A minibinder at the surface of a bacterial DUF1579 protein

How does a small protein hold on to a surface that is part grease and part charge? Our target, a bacterial DUF1579 domain-containing protein, presents strands and loops where leucines and aromatic rings lie among arginines and acidic side chains. Covering the nonpolar groups is favorable, but any polar group that loses its water along the way needs a new partner.

The target sequence is: MAADDFAFLHGTWTIANRRLKTRLAGADDWEEFSSKAVIRPLFGGAANIEEIHYPAEGAYGLTLRLYDAEKDIWSLHWATSEGRLFPPVQGRFTEGIGLFEGDDEHRGTPVRVRFTWTPGGPDSARWEQAFSADGGLTWELNWVMEFSRSAPAEGTG

We start from this 77-residue minibinder: MKITPEDREILEEALEFIKRMKKLFLQTKFSPPNDGSFSDPSDPASDSPEAIAAFKERRKRNYLLMKRVIEEFLARQ

In silico complex, binder last:
């Protein structure tokens, strides 16, 4: 069922991040850092909420994912505590791979944004972000998150 | 879509989180680096007042959208 599309992601995760520093220039100046996330289902799985912590930056992120059953589409909304609020992306899972797209800007230039969710086994998943500056004809990968499931952290509110 | 008491509590916590993010947004200066160092993909094109204002307005709109979506779910019975 489409409302179960993100069931693989529920729980507590440690994340290995790779992020490209110079974007849309053919560069390869990747940086690495870790983060931790807790992702909780809402409405029996028709939505979920993610809180993510980036210790090296002292920052947090929040993602709200909402399924619209009439349109058969997910909308993914996310923001960070550093005051960065991102336009939503929309999409769906096809053959087990989630593809979500939206519009944004990079240094004043319009770009298409793509998220790709690739479930792994029960304890792994991958998220990827890519930009296109040519209306979706070519794409540059600029952020990869490799999720590894960890034990739940209880007792903090 | 039916909201449970647990879902309501989670959504109310999320509203408090995005209120803190709005507060941090108001305290944080959003200027692009002038030296070519890394920037967020949504950073403004320049440090001109117009580019910074457009960037801030885009971010406010997304905050209000997220807040409205959560509030609409909280209002359902």
């Amino acid at each position: 069922m489409a409302a179960d599309d993100f069931a693989f992601l529920h729980g507590t995760w440690t994340i290995a991040n790779r992020r490209l520093k110079t974007r849309l220039a053919g560069a390869d100046d990747w940086e690495e850092f870790s983060s931790k996330a807790v992702i909780r289902p809402l409405f029996g799985g028709a939505a979920n909420i993610e809180e993510i912590h980036y210790p090296a930056e002292g920052a947090y992120g929040l993602t709200l994912r909402l399924y619209d059953a009439e349109k058969d589409i997910w909308s993914l909304h996310w923001a960070t505590s550093e005051g960065r609020l991102f336009p939503p992306v929309q999409g769906r899972f096809t053959e087990g791979i989630g593809l979500f797209e939206g519009d944004d800007e990079h240094r004043g230039t319009p770009v298409r944004v793509r998220f790709t969710w690739t479930p792994g086994g029960p304890d792994s998943a991958r998220w990827e972000q890519a930009f296109s500056a040519d209306g979706g004809l070519t794409w540059e990968l600029n952020w990869v998150m490799e999720f590894s499931r960890s034990a739940p952290a209880e007792g903090t509110g | 879509m039916k909201i449970t008491p647990e879902d309501r509590e989670i959504l109310e916590e999320a509203l408090e989180f995005i209120k803190r993010m709005k507060k941090l947004f108001l305290q944080t200066k959003f200027s692009p680096p002038n030296d070519g160092s890394f920037s967020d993909p949504s950073d403004p094109a320049s440090d001109s007042p117009e580019a910074i204002a457009a960037f801030k307005e885009r971010r406010k709109r997304n905050y209000l959208l997220m807040k409205r979506v959560i509030e609409e779910f909280l209002a359902r019975q």

Every structure here is computed, and every effect comes from comparing predicted interfaces rather than from measurement. Each trial is made on the current lead and judged against it.

In the first trial, the p.Ala14Leu variant is predicted to perform worse against the target than our starting design. Ala14, in the binder's first helix, only grazes target Ile49 and Leu62. With leucine there, the binder cannot be placed with confidence. Perhaps the space is too tight for a branched side chain. We keep alanine.

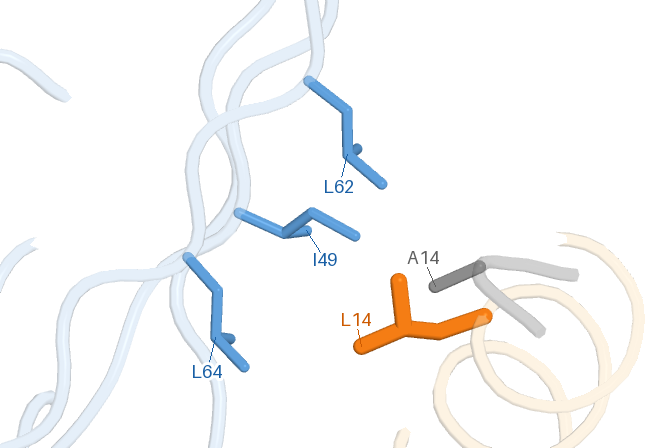
The p.Ala14Leu mutation, with the old side chain in gray, the new one in orange, and target Ile49, Leu62 and Leu64 in blue. Throughout, dashed lines are the polar contacts of just the one model drawn; a bond that most other predictions lack is treated as absent in the text.

In our computational screen, p.Ser42Gly is predicted to strengthen binding. Ser42, in the loop between the binder's helices, hydrogen bonds to target Asp104, whereas glycine makes a backbone-to-backbone hydrogen bond with target Glu105. The pose shifts: binder Leu11 reaches target Leu64 and Leu66, while binder Glu13 loses its salt bridge to target Arg40. Glycine's flexibility may help the loop settle in this particular design, which becomes the current lead.

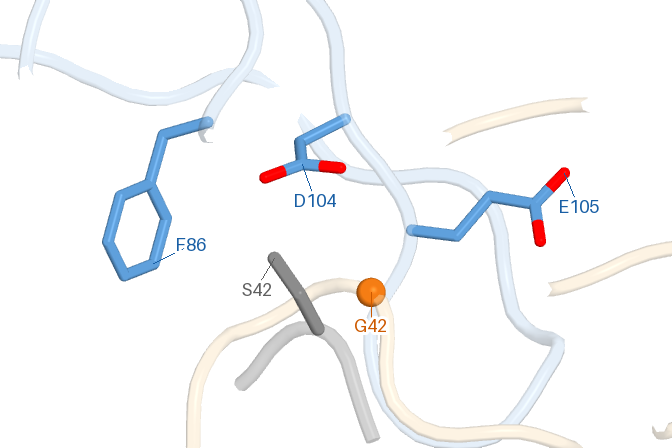
The p.Ser42Gly mutation beside target Phe86, Asp104 and Glu105.

Next the binder is altered by p.Tyr63Gln, and its predicted grip loosens greatly. Tyr63, in the second helix, merely brushes target Leu85, yet the glutamine variant has no reliable pose. So light a contact hardly explains the loss, though the ring may also support the binder's own fold. Tyrosine stays.

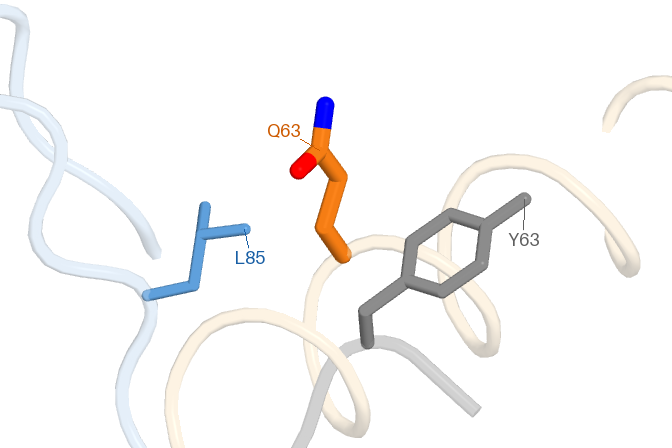
The p.Tyr63Gln mutation beside target Leu85.

Introduced together, p.Phe17Met and p.Pro41Tyr give a modelled affinity that is severely compromised. In the current lead, Phe17 of the first helix rests on target Leu62, and the loop's Pro41 nestles against target Phe86, Asp104 and Phe131. The variant finds no convincing placement. Losing a flat ring or a rigid loop residue could each be costly, and we cannot separate them. Neither mutation is kept.

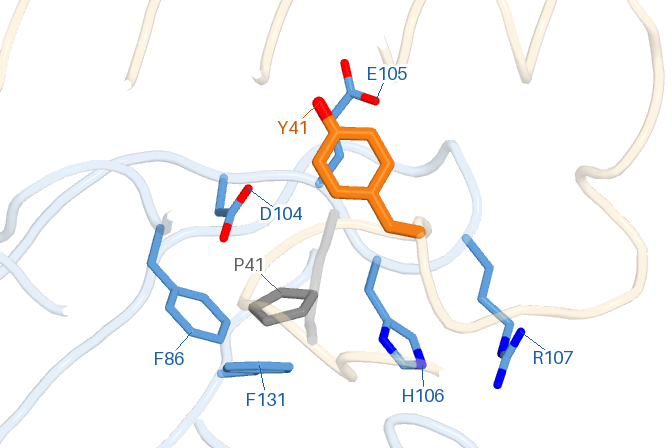
The p.Pro41Tyr mutation, laid onto the earlier pose, near target Phe86, Asp104 and Phe131.

The p.Phe25Ser variant shows essentially unchanged predicted binding. Phe25, in the first helix, lies against target Gly83, which the small, polar serine scarcely reaches. That aromatic contact apparently contributes little, and the current lead stands.

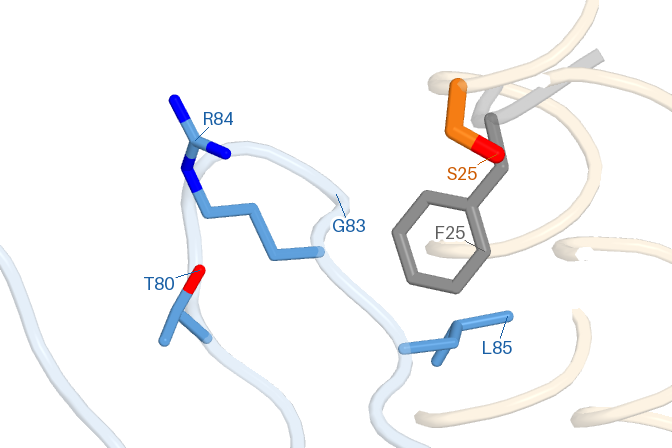
The p.Phe25Ser mutation with target Thr80, Gly83, Arg84 and Leu85.

From what the model says, p.Pro41Arg likely diminishes binding. Arginine keeps proline's packing partners and adds, on the target, a salt bridge to Asp104, contact with Val113, and hydrogen bonds to Arg84 and the Pro87 backbone. Elsewhere, though, binder Leu11 leaves target Leu64 and Leu66. The new bonds may not repay the cost of ordering and desolvating a long, charged side chain, so we retain proline.

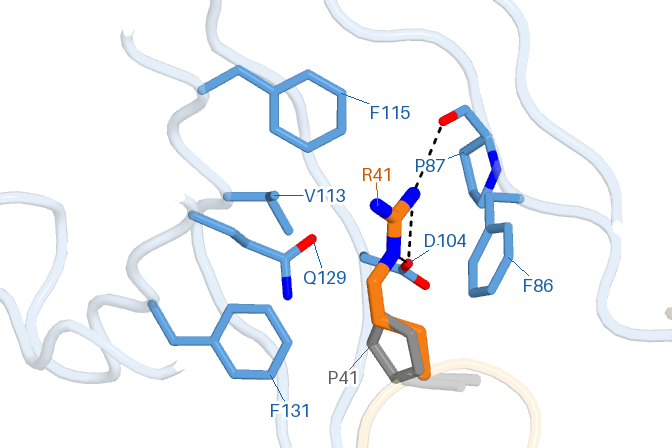
The p.Pro41Arg mutation among target Phe86, Pro87, Asp104, Val113 and Phe131.

Against the target, the p.Ile3His variant is expected to perform on par with the current lead. Near the binder's amino terminus, either side chain leans on target Phe43, suggesting that an imidazole ring covers it about as well as a branched hydrocarbon. We stay with isoleucine.

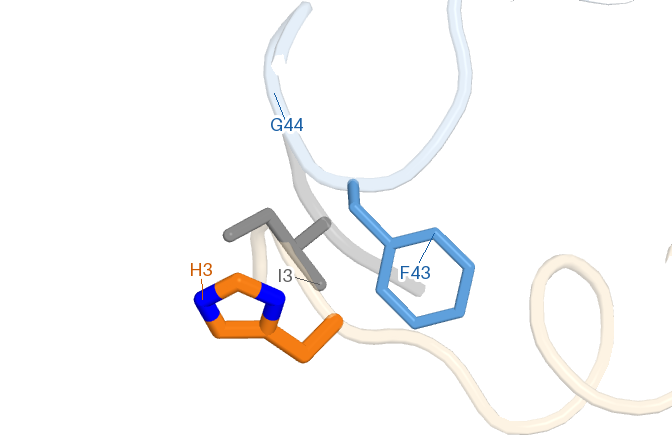
The p.Ile3His mutation beside target Phe43 and Gly44.

The pair p.Lys22Tyr and p.Arg59Asn is predicted to strengthen binding greatly. In the first helix, Lys22 has no lasting target contact, while tyrosine lies against target Leu85. In the second, Arg59 hydrogen bonds to the backbone of target Gly83, and asparagine bonds to the backbones of both Gly83 and Leu85. The backbone of binder Pro41 also gains a hydrogen bond to target Arg84. A ring over the leucine and a short amide along the main chain plausibly suit this strand, but neither mutation can claim the credit alone. Both enter the current lead.

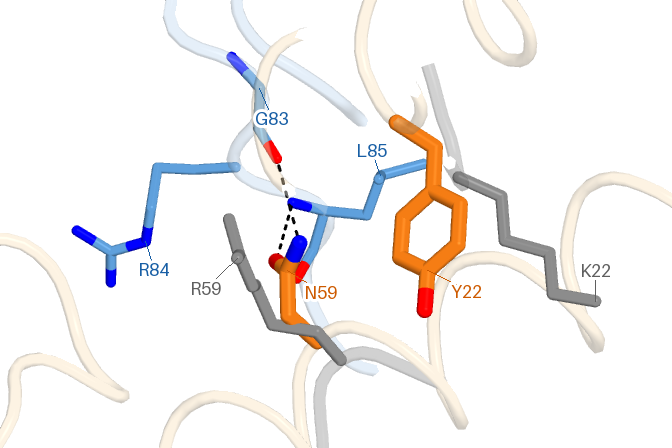
The p.Arg59Asn and p.Lys22Tyr mutations around target Gly83, Arg84 and Leu85.

Now the binder is altered by p.Lys2Tyr and p.Phe55Asp, and its computed grip stays about as it was. At the amino terminus, Lys2 skims target Phe43, and tyrosine finds no steady partner. In the second helix, Phe55 trades packing against target Arg84 for an aspartate salt bridge. However, binder Arg58 now sits near that same positive charge, and binder Gly42 loses its bond to target Glu105. Gains and losses may cancel, and we take neither mutation forward.

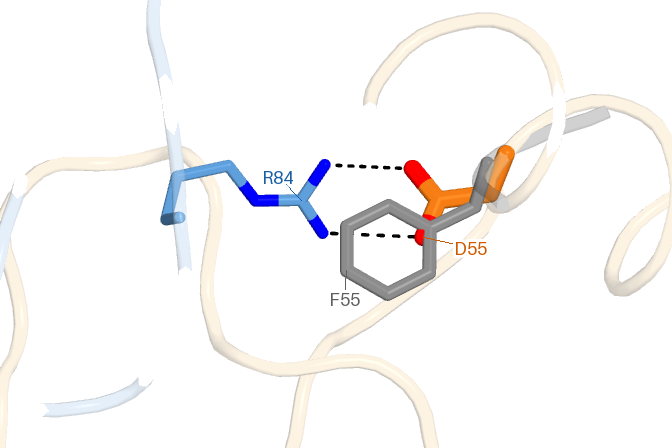
The p.Phe55Asp mutation beside target Arg84.

Introduced into the binder's long loop, p.Pro33Trp gives a predicted affinity that is conserved. Proline has no regular contact with the target, whereas tryptophan reaches target Glu82. The pose shifts, and binder Pro41 and Gly42 lose their hydrogen bonds to the target. The new contact seems only to compensate, so proline remains.

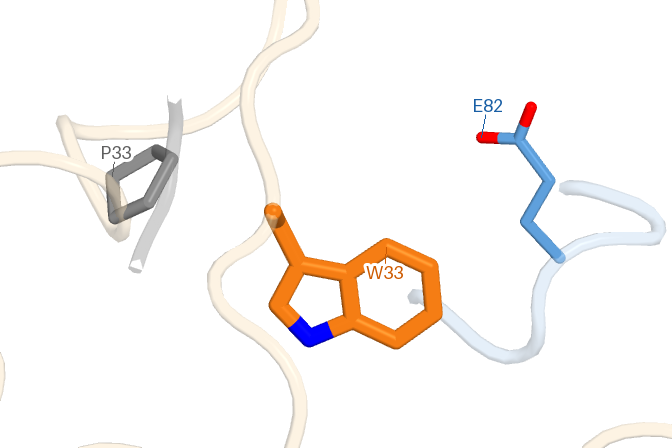
The p.Pro33Trp mutation near target Glu82, with the old binder laid onto the new pose.

The p.Leu65Phe variant shows reduced binding in the prediction. Both side chains reach from the second helix to target His77 and Pro88, so the contacts do not explain the difference. A rigid ring may simply fit less well than leucine, which we keep.

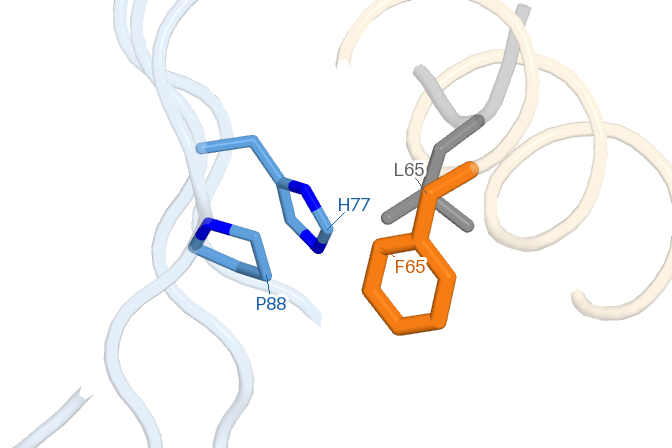
The p.Leu65Phe mutation against target His77 and Pro88.

According to the model, combining p.Leu11Lys and p.Asn62His likely diminishes binding sharply. Leu11, in the first helix, covers target Leu42, Phe43 and Leu64, while lysine retains only Phe43. In the second helix, histidine preserves Asn62's hydrogen bond to the target Leu85 backbone and its packing along Leu85, Phe86 and Pro87. The pose shifts, and binder Asp7 loses its bond to the target Phe43 backbone. A charge on a nonpolar patch is the natural suspect, although histidine's bulk could also contribute. Both mutations are set aside.

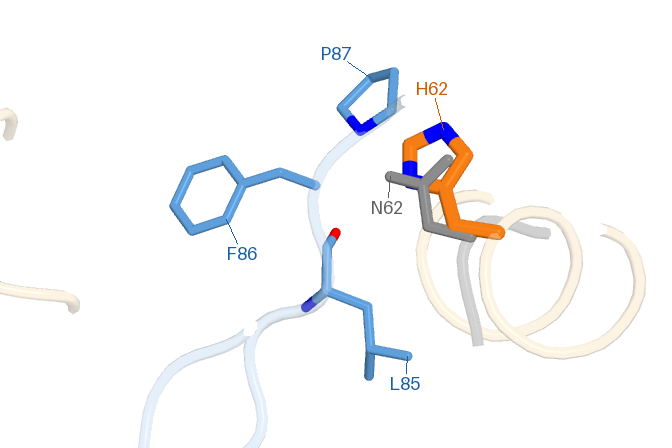
The p.Asn62His mutation alongside target Leu85, Phe86 and Pro87.

Against the target, the p.Phe73Leu variant is predicted to perform better than the current lead. Phe73, late in the second helix, touches target Phe43 and Leu66. Leucine keeps both and adds target Leu64, although binder Val69 and Ile70 lose their contacts with this patch. The smaller, branched side chain probably nests better among the target's leucines. This variant becomes the current lead.

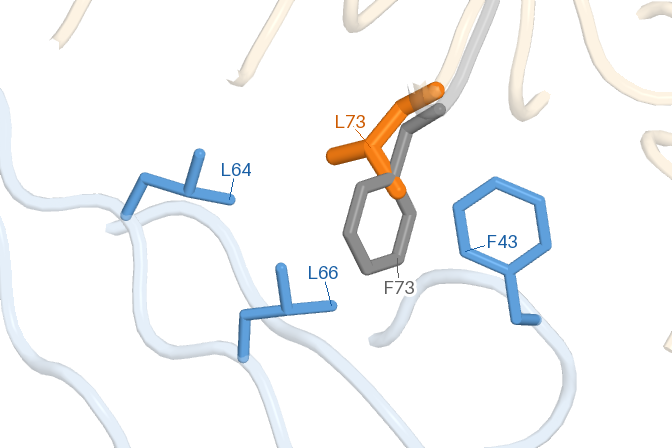
The p.Phe73Leu mutation among target Phe43, Leu64 and Leu66.

In our screen, p.Asp43Ser is predicted to leave binding about the same. Asp43, in the long loop, forms a salt bridge with target Arg84, which serine hardly touches. Competition from water may make that bridge worth little. The current lead keeps its aspartate.

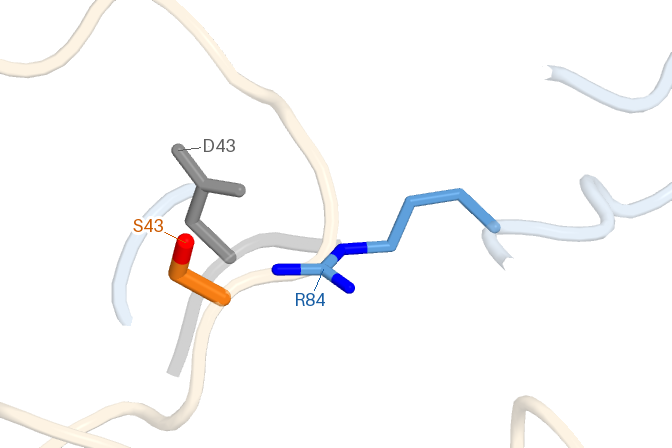
The p.Asp43Ser mutation beside target Arg84.

The binder is then altered by p.Gly42Ser, and its modelled grip holds roughly steady. Glycine's backbone bond to target Glu105 gives way to a hydrogen bond from serine to target Arg84. Recall that the original serine bonded to target Asp104 instead. Glycine's earlier advantage therefore seems to depend on the surrounding design. With no clear gain from reverting, we keep glycine.

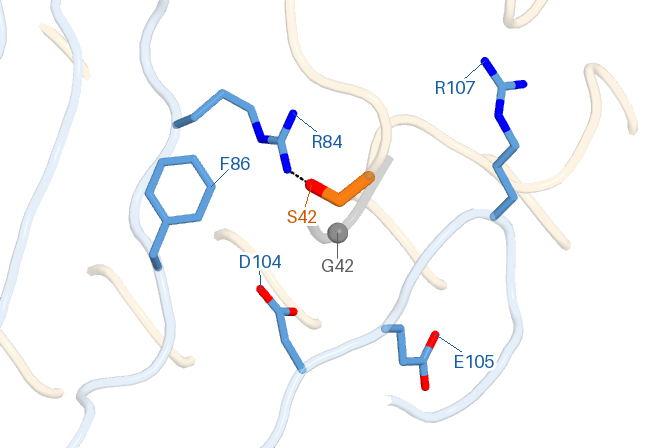
The p.Gly42Ser mutation with target Arg84, Asp104 and Glu105.

Introduced together, p.Ser39Ile and p.Gly42Ser give a computed affinity that is conserved. In the long loop, Ser39 lightly touches target Arg19 and Arg23, while isoleucine settles against target Tyr54, Ala59, Thr80 and Glu82. Binder Ser42 now contacts target His106, and its backbone pairs with target Arg107 in place of Glu105. The loop appears to have several comparable arrangements, and the current lead stands.

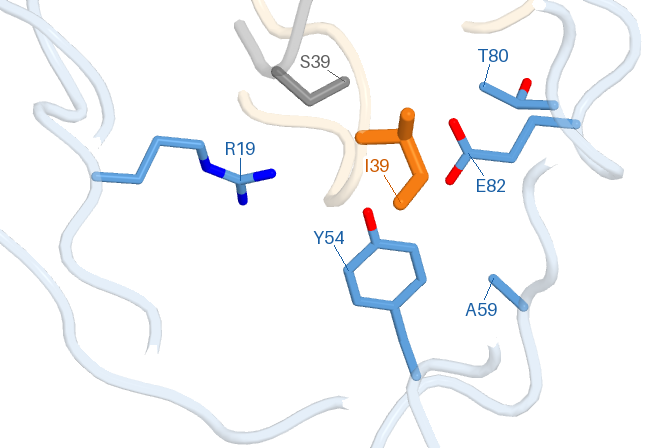
The p.Ser39Ile mutation with target Arg19, Tyr54, Ala59, Thr80 and Glu82, the old binder laid onto the new pose.

The best design overall carries p.Lys22Tyr, p.Ser42Gly, p.Arg59Asn and p.Phe73Leu. Its interface is modelled with confidence, and its predicted binding is far better than that of the starting design.

Its sequence is: MKITPEDREILEEALEFIKRMYKLFLQTKFSPPNDGSFSDPGDPASDSPEAIAAFKERNKRNYLLMKRVIEELLARQ

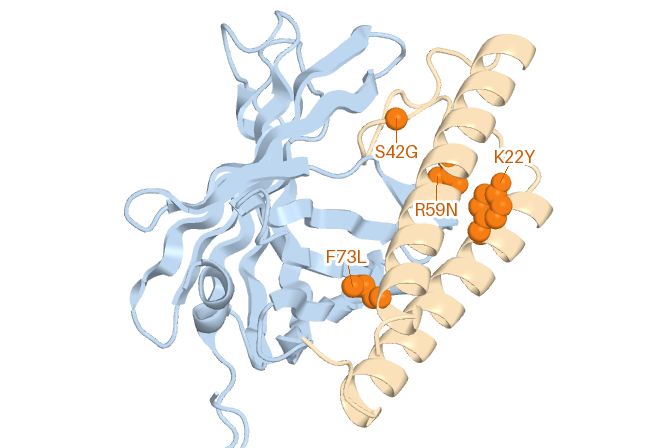
The whole final complex, with the target in pale blue, the binder in pale orange, and side chains that differ from the start as orange spheres.

So what does this target want from a binder? Over its Leu42, Phe43, Leu64 and Leu66, the predictions favor aliphatic side chains, with leucine at binder positions 11 and 73. Along the target backbone at Gly83 and Leu85, they favor short, neutral hydrogen bonders, binder Asn59 and Asn62, with binder Tyr63 against Leu85 and Tyr22 retained nearby. Remember that positions 11, 22, 59 and 62, like binder Phe17, are tested only in paired mutations. In the binder's loop, compact Pro41 is preferred against target Phe86 and Phe131, while position 42 accepts glycine or serine in the final setting.

The predictions argue against extra bulk at binder positions 14, 41 and 65, against trading away the ring at 63, and probably against a charge at 11. Binder positions 3, 25, 33 and 43 tolerate the mutations tried. On the whole, they favor well-fitted nonpolar packing and hydrogen bonds to the target's backbone over additional salt bridges.